Mutations in a minibinder designed against a Chloroflexi STAS/SEC14 domain protein

The target is a STAS/SEC14 domain-containing protein from Chloroflexi bacterium RBG_13_60_9.

Target sequence: MDQRELMITMEEKPNYLYVYTSGIRTRDTVKEITMKVFTAALEKHLSKVLIDIRDLNGLFGFLDIYFFVTEVLKDLHGKGVDQVAVIDIRRSPRPSWFLEPVAQHRGFNFRVFAEDESARKWLSG

Starting sequence of the 68-residue minibinder: PSPRRRFLFSKAKFLVRLFTRIFMADASEEERREAEREAERKMEGMGEEELERAAEFFGSEFVAAFNN

Folding the sequences together gives this model.
């Protein structure tokens, strides 16, 4: 099995969409994941998303976050998904932890967690 | 490249360096330098107007991060 190919797995839970993804993280694959996840959540009338990106590899730097927020998330604000929990590796060099404050300042309720349990608790309450 | 583009490039580069110090404080110096170089490489393909928008974005997020 080629771990470099983009894989997106989705499972409907009672109150949120669970997403697992793996492969190479690029500007294009992150956009693809985001659009597919939001489309699926909206089709299922789920306002909450839990997405596990720990197996997404590759550099996703500050300019990529700039494009993601200004080009992708901008068009998704207020569309029905109002809470997104992201599970990512806690290691400092993964700038996804920069995404949390940037998204929140723009009214998008994103939070990044290092493990499943804390993310699930936040989505429950 | 125009003097205005060169100024905006330098400003955006400076702001990215500030962000590596804030959000990558626990990273190695090599990792921070690579993040800065990667951002610089991407900025080299950006025009003056896009550099201005990126500099404004990072500037506003720097102020917001400082207030949180």
């Amino acid at each position: 099995m080629d771990q470099r190919e983009l894989m997106i797995t989705m499972e409907e839970k009672p109150n949120y969409l669970y997403v697992y993804t793996s492969g190479i993280r690029t500007r294009d694959t992150v956009k693809e994941i985001t659009m597919k996840v939001f489309t699926a959540a909206l089709e299922k009338h789920l306002s909450k998303v839990l997405i596990d990106i720990r197996d997404l590899n590759g550099l996703f730097g500050f300019l990529d976050i700039y494009f993601f927020v200004t080009e992708v998330l901008k068009d998704l604000h207020g569309k029905g998904v109002d809470q997104v929990a992201v599970i990512d590796i806690r290691r400092s060099p993964r700038p996804s932890w920069f995404l949390e404050p940037v998204a929140q300042h723009r009214g998008f309720n994103f939070r990044v967690f290092a493990e499943d349990e804390s993310a699930r608790k936040w989505l429950s309450g | 490249p125009s003097p205005r583009r060169r100024f905006l490039f330098s400003k955006a580069k400076f702001l990215v360096r500030l962000f590596t110090r804030i959000f990558m404080a626990d990273a190695s110096e090599e990792e921070r330098r690579e993040a800065e170089r990667e951002a610089e490489r991407k900025m080299e393909g950006m025009g003056e107007e896009e550099l201005e928008r990126a500099a404004e974005f990072f500037g506003s997020e720097f102020v917001a991060a400082f207030n949180n």

The structures and binding effects described here, however plausible, are computed predictions and have not been measured.

Trial 1 makes the mutation E38->D in the binder's second helix, and the prediction is that binding goes up. The glutamate lies near the target's D64, a fellow negative charge. Aspartate, one methylene shorter, is still near D64 but also rests against the target's L59. Elsewhere, binder M24 reaches target P95, binder E61 reaches target F98, and binder K42 is no longer close to the positive charge of target R27. Since the two acids remain neighbours, the benefit probably comes from a closer overall fit. D38 is carried forward into the parent sequence, the best design so far, on which each trial builds.

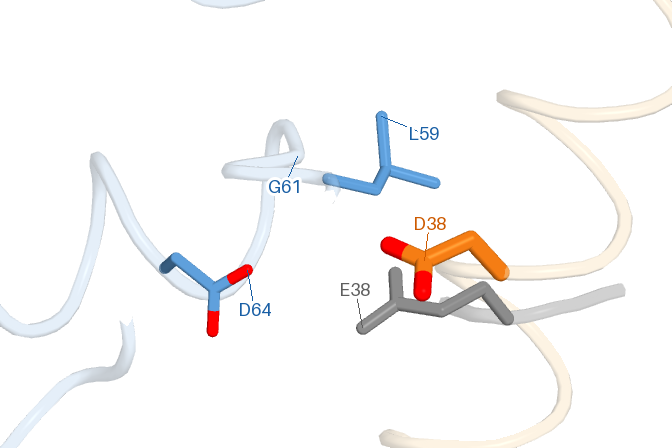
Binder mutation E38->D, with the old side chain in gray, the new one in orange, and target residues L59, G61 and D64 in blue. Each close-up shows one of several predicted models, with close polar atoms joined by dashes; only those that persist from model to model count as bonds in the text.

Trial 2 combines F19->L in the first helix with E31->T in the second, and the predicted outcome relative to the parent sequence is a gain. Leucine keeps the phenylalanine's contacts with the target's F62 and F98, so an aliphatic side chain can serve against these rings. E31 has no consistent partner in the parent, whereas the smaller, uncharged threonine lies against target P93. Binder V16 and F58 pick up target F62 and Y66 respectively, while binder M24 lets go of P95. Neither mutation can be credited separately, and both are kept.

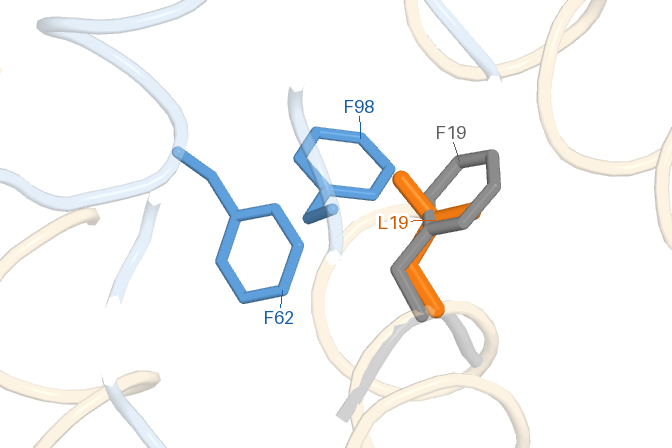
Binder mutation F19->L beside target residues F62 and F98.

In trial 3, introducing L19->F together with F57->I, in the third helix, sharply lowers the predicted affinity. The variant cannot be placed reliably on the target, so only the old contacts can be read. L19 meets the target's F62 and F98, while F57 spreads across its Y66, V69, T70, V102 and R106. Earlier designs accommodate phenylalanine at position 19, which makes F57->I the likelier cause, although it is not tested alone. A shorter, beta-branched isoleucine would struggle to cover the same area as the ring. Both mutations are discarded.

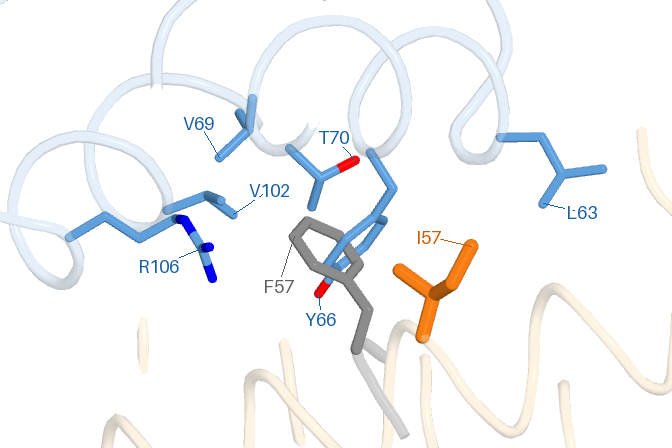
Binder mutation F57->I among target residues L63, Y66, V69, T70, V102 and R106.

Trial 4 makes A54->L in the third helix, and predicted binding is flat. The alanine sits against the target's Y66. Leucine holds that contact and extends to target L63, but binder F58 loses touch with Y66. The extra hydrophobic bulk seems to trade one contact for another, and the parent keeps its alanine.

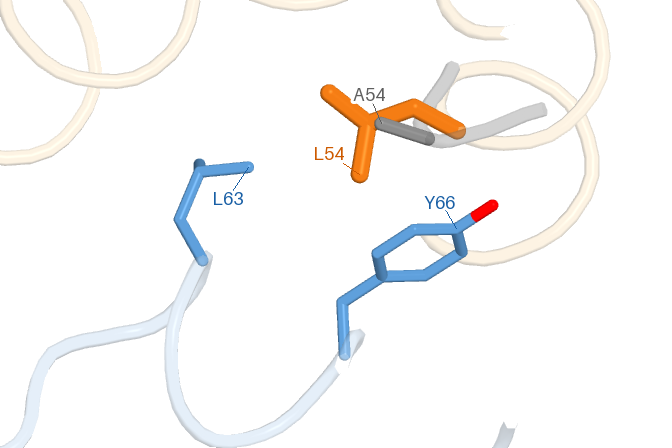
Binder mutation A54->L beside target residues L63 and Y66.

For N68->Q at the binder's C-terminus, in trial 5, the computed outcome is essentially a draw. The asparagine only grazes the target's H105, and the longer glutamine finds no lasting partner. Chain ends tend to be mobile, and so slight a contact is probably worth little. N68 stays.

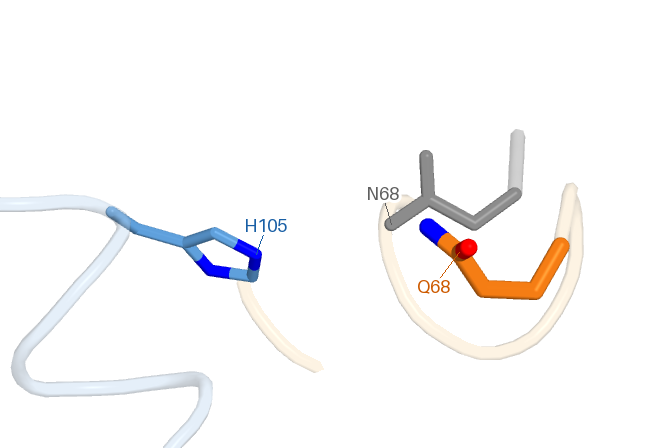
Binder mutation N68->Q near target residue H105.

In trial 6, introducing A54->G reduces the predicted affinity. Without the alanine's methyl group, the contact with the target's Y66 becomes marginal, and a new backbone hydrogen bond between binder F23 and target S92 does not make up for it. Glycine also tends to destabilize helices. Taken with the leucine result, this suggests that position 54 needs a methyl group's worth of side chain but gains little from more. The mutation is dropped.

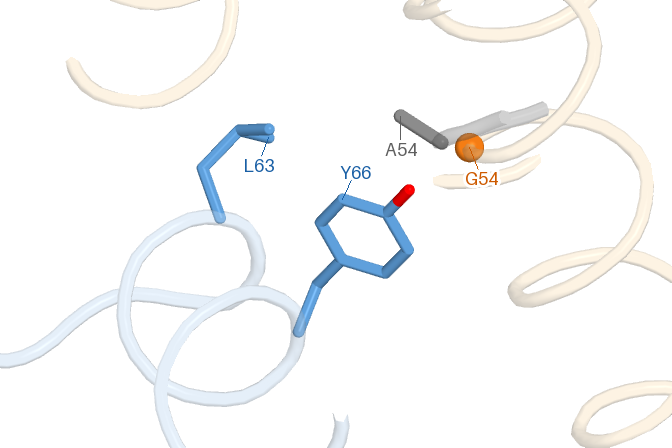
Binder mutation A54->G beside target residues L63 and Y66.

Trial 7 makes R53->K in the third helix, and the prediction is that binding holds level. Arginine and lysine are both long and positively charged, and each merely brushes the target's Y66. The guanidinium group appears to have no special role at this edge of the interface. The parent sequence is unchanged.

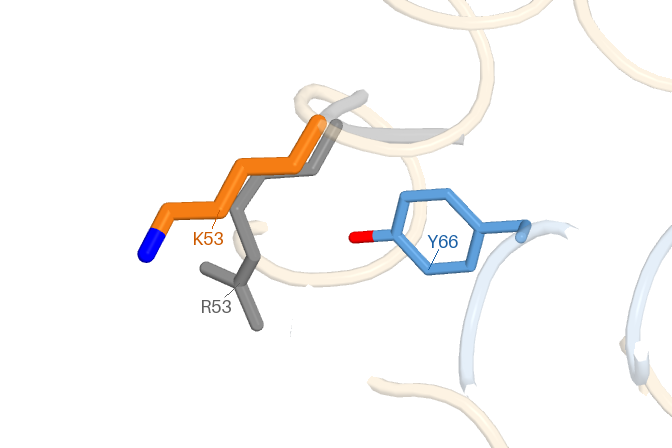
Binder mutation R53->K near target residue Y66.

Trial 8 pairs T20->V in the first helix with A54->L, and the predicted outcome is neither gain nor loss. Valine has nearly the shape of threonine, with a methyl in place of the hydroxyl, and leans on the target's F62 as threonine does. L54 again adds target L63 while binder F58 gives up Y66, and binder V16 also loses F62. Because A54->L is neutral alone, T20->V appears to make little difference either. Neither is retained.

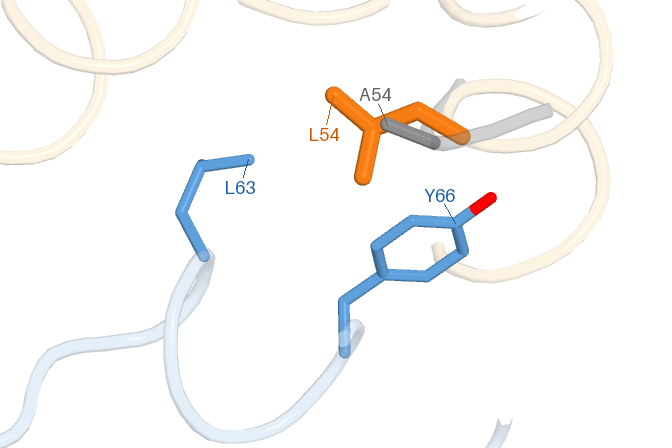
Binder mutation A54->L, made here along with T20->V, beside target residues L63 and Y66.

In trial 9, introducing K42->M in the second helix and F58->Y in the third causes a large fall in predicted affinity. No dependable arrangement of the complex emerges. In the parent, K42 lies along the target's L63 and D64 and forms a salt bridge with the latter, while F58 nestles among target F62, L63 and Y66. Methionine cannot form the salt bridge, and tyrosine would bring a hydroxyl into a largely nonpolar patch. Either change could be responsible, and both are rejected.

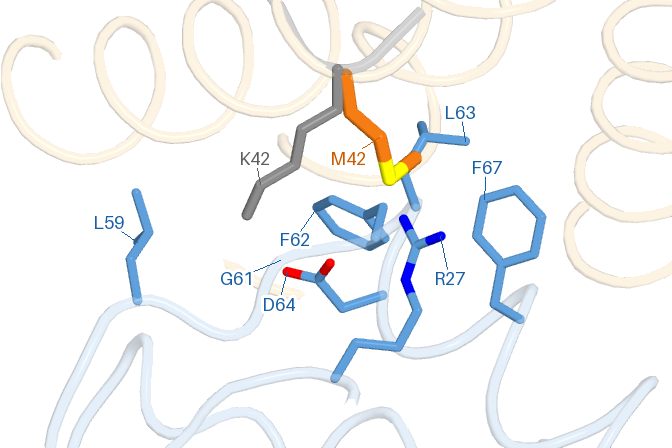
Binder mutation K42->M, with the variant laid onto the parent's pose, near target residues including R27, L63 and D64.

Trial 10 makes T31->L in the second helix, and predicted binding rises. The threonine touches the target's P93, whereas the longer leucine lies against the next residue, R94, whose side chain has a nonpolar stretch suited to such a partner. Binder M24 gains target R94 and P95, and binder A35 also meets P95. The leucine seems to help this part of the binder settle against the target's proline-rich loop and the helix that follows it. L31 joins the parent sequence.

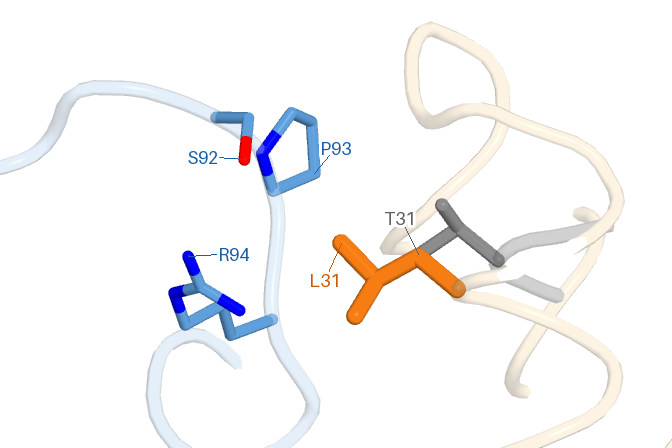
Binder mutation T31->L beside target residues S92, P93 and R94.

For D26->W with A27->S, in trial 11, the predicted outcome against the new parent is a loss. Both positions lie in the loop between the binder's first two helices, where A27 rests on the target's P93 and D26 skims it. Neither replacement holds a contact with the target, despite the size of tryptophan. The contacts of binder M24 with target R94, A35 with P95, and F58 with F98 also disappear. The pair may unsettle the fit against the target's loop, though their separate shares are unknown. Neither is kept.

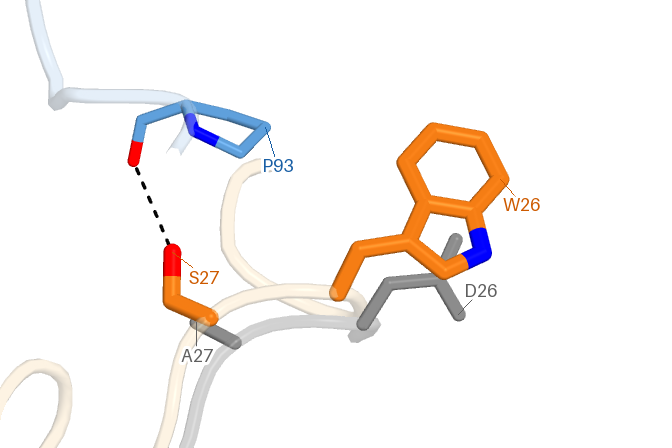
Binder mutations D26->W and A27->S near target residue P93.

In trial 12, introducing R53->Q and F58->Y into the third helix greatly weakens the predicted affinity. The model offers no trustworthy placement for this variant. In the parent, R53 is only on the fringe of the target's Y66, but F58 is surrounded by target F62, L63, Y66 and F98. Both variants carrying F58->Y fare very badly, which suggests that this cluster has no room or hydrogen-bonding partner for a hydroxyl. That remains an inference, since the tyrosine is never tried alone. The parent sequence stands.

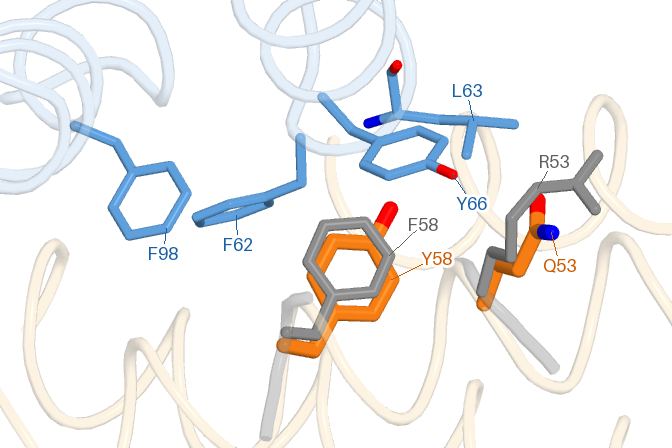
Binder mutations R53->Q and F58->Y with target residues F62, L63, Y66 and F98.

Trial 13 makes E61->A in the third helix, and the prediction is that binding goes down. The glutamate lies against the target's F98 and V102, hydrogen-bonds to its H105 and forms a salt bridge with its R106. Alanine preserves the nonpolar contacts but neither polar interaction, which is the likely reason for the decline. Farther away, binder L31 gains target P93, while binder M24 and A35 lose R94 and P95 respectively. E61 is retained.

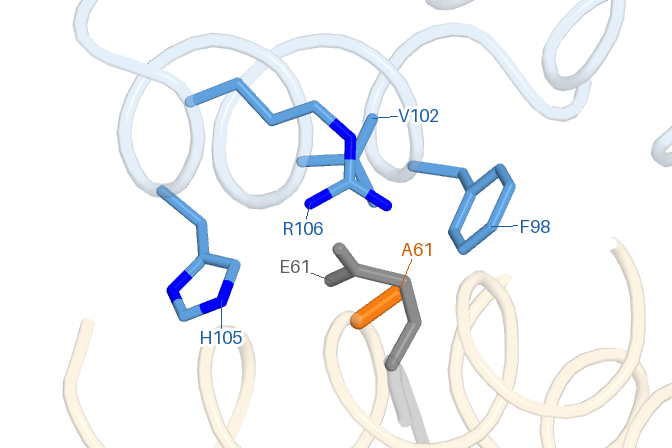
Binder mutation E61->A among target residues F98, V102, H105 and R106.

For E61->Q, in trial 14, the computed outcome is a large loss. Glutamine has the glutamate's size without its charge. It still touches the target's F98 and V102, but gives up the interactions with H105 and R106 and hydrogen-bonds to the backbone of V102 instead. The binder's first helix and loop are affected too: F23 exchanges target P101 for W97, V16 loses F62, and M24 loses R94. Both substitutions at position 61 point to the value of the carboxylate. The contacts do not fully explain why glutamine costs more than alanine, although its new hydrogen bond may favor a poorer fit. The mutation is discarded.

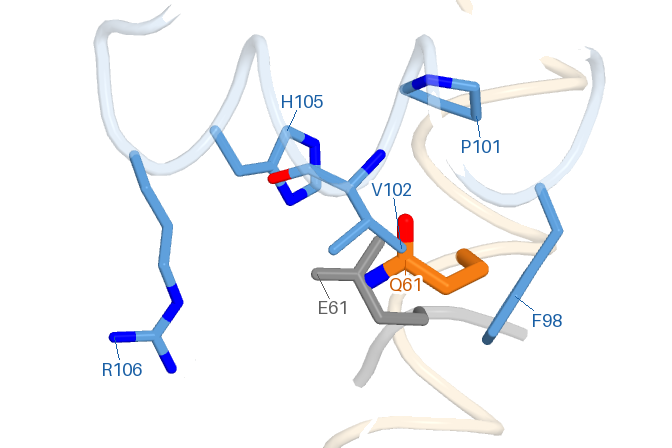
Binder mutation E61->Q among target residues F98, P101, V102, H105 and R106.

In trial 15, introducing A64->L late in the third helix leaves the predicted affinity about where it was. The alanine hardly reaches the target's H105, and leucine makes fuller contact with it. Added nonpolar surface against this polar residue at the rim of the site apparently earns little, and the parent keeps A64.

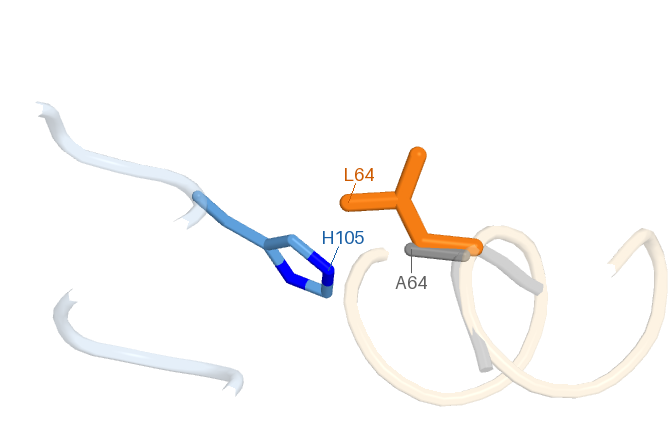
Binder mutation A64->L beside target residue H105.

Trial 16 combines T20->V with S60->E in the third helix, and predicted binding is level with the parent's. Valine again takes over the threonine's contact with the target's F62. The serine has no regular partner, whereas glutamate forms a salt bridge with target R106. That arginine is already paired with binder E61, so a second acid may have little to add. Neither mutation is adopted.

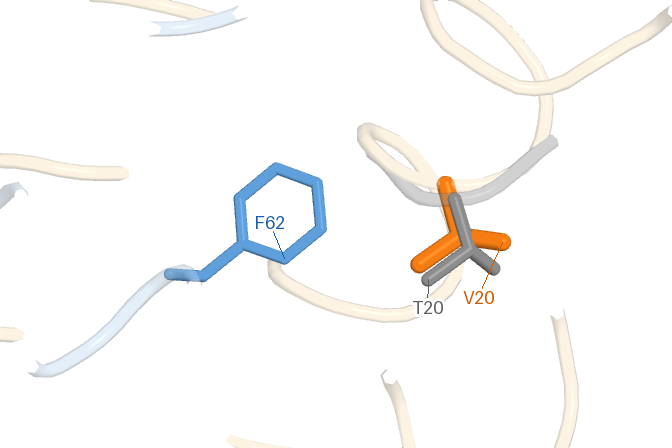
Binder mutation T20->V beside target residue F62.

The best design overall is that of trial 10, which differs from the start by F19->L, E31->L and E38->D. It is predicted to bind far better than the starting design, and its interface is modelled with confidence.

Final sequence: PSPRRRFLFSKAKFLVRLLTRIFMADASEELRREAERDAERKMEGMGEEELERAAEFFGSEFVAAFNN

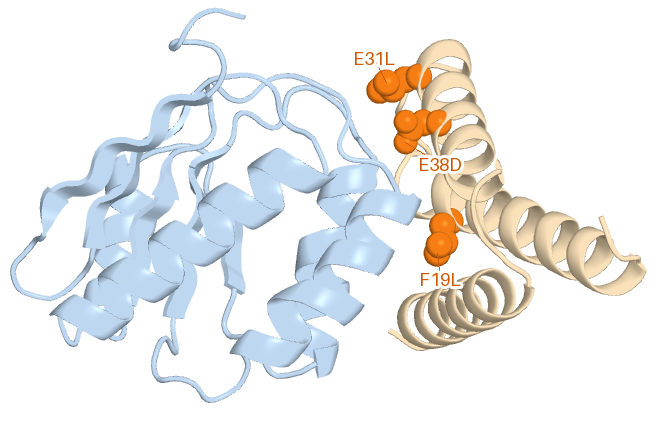
The whole final complex, with the target in pale blue, the binder in pale orange, and the side chains that differ from the start as orange spheres.

Against this target, the predictions favor a hydrophobic centre flanked by complementary charges. Phenylalanines at binder positions 57 and 58 cover the target's helical surface, the first spanning Y66, V69, T70, F98, V102 and R106 and the second fitting among F62, L63, Y66 and F98. Binder V16, L19, T20, F23 and M24 extend this cover over target F62, F98 and P101, while binder M43 and M46 lie against L63. To one side, a glutamate at binder position 61 is preferred for target H105 and R106. To the other, binder K42 pairs with target D64, though its contribution is not isolated, and aspartate does better than glutamate at binder position 38, beside target L59. The target's P93 to P95 stretch appears to suit nonpolar partners, notably leucine at binder position 31, supported by M24, A27 and A35.

The predictions argue against removing the charge at binder position 61 or placing glycine at 54. Less certainly, because these mutations come in pairs, they disfavor isoleucine at 57, tyrosine at 58, methionine at 42, and tryptophan with serine at 26 and 27. Extra bulk at 54 or 64, a second acid for target R106, and conservative swaps at 20, 53 or 68 are tolerated but bring no predicted benefit.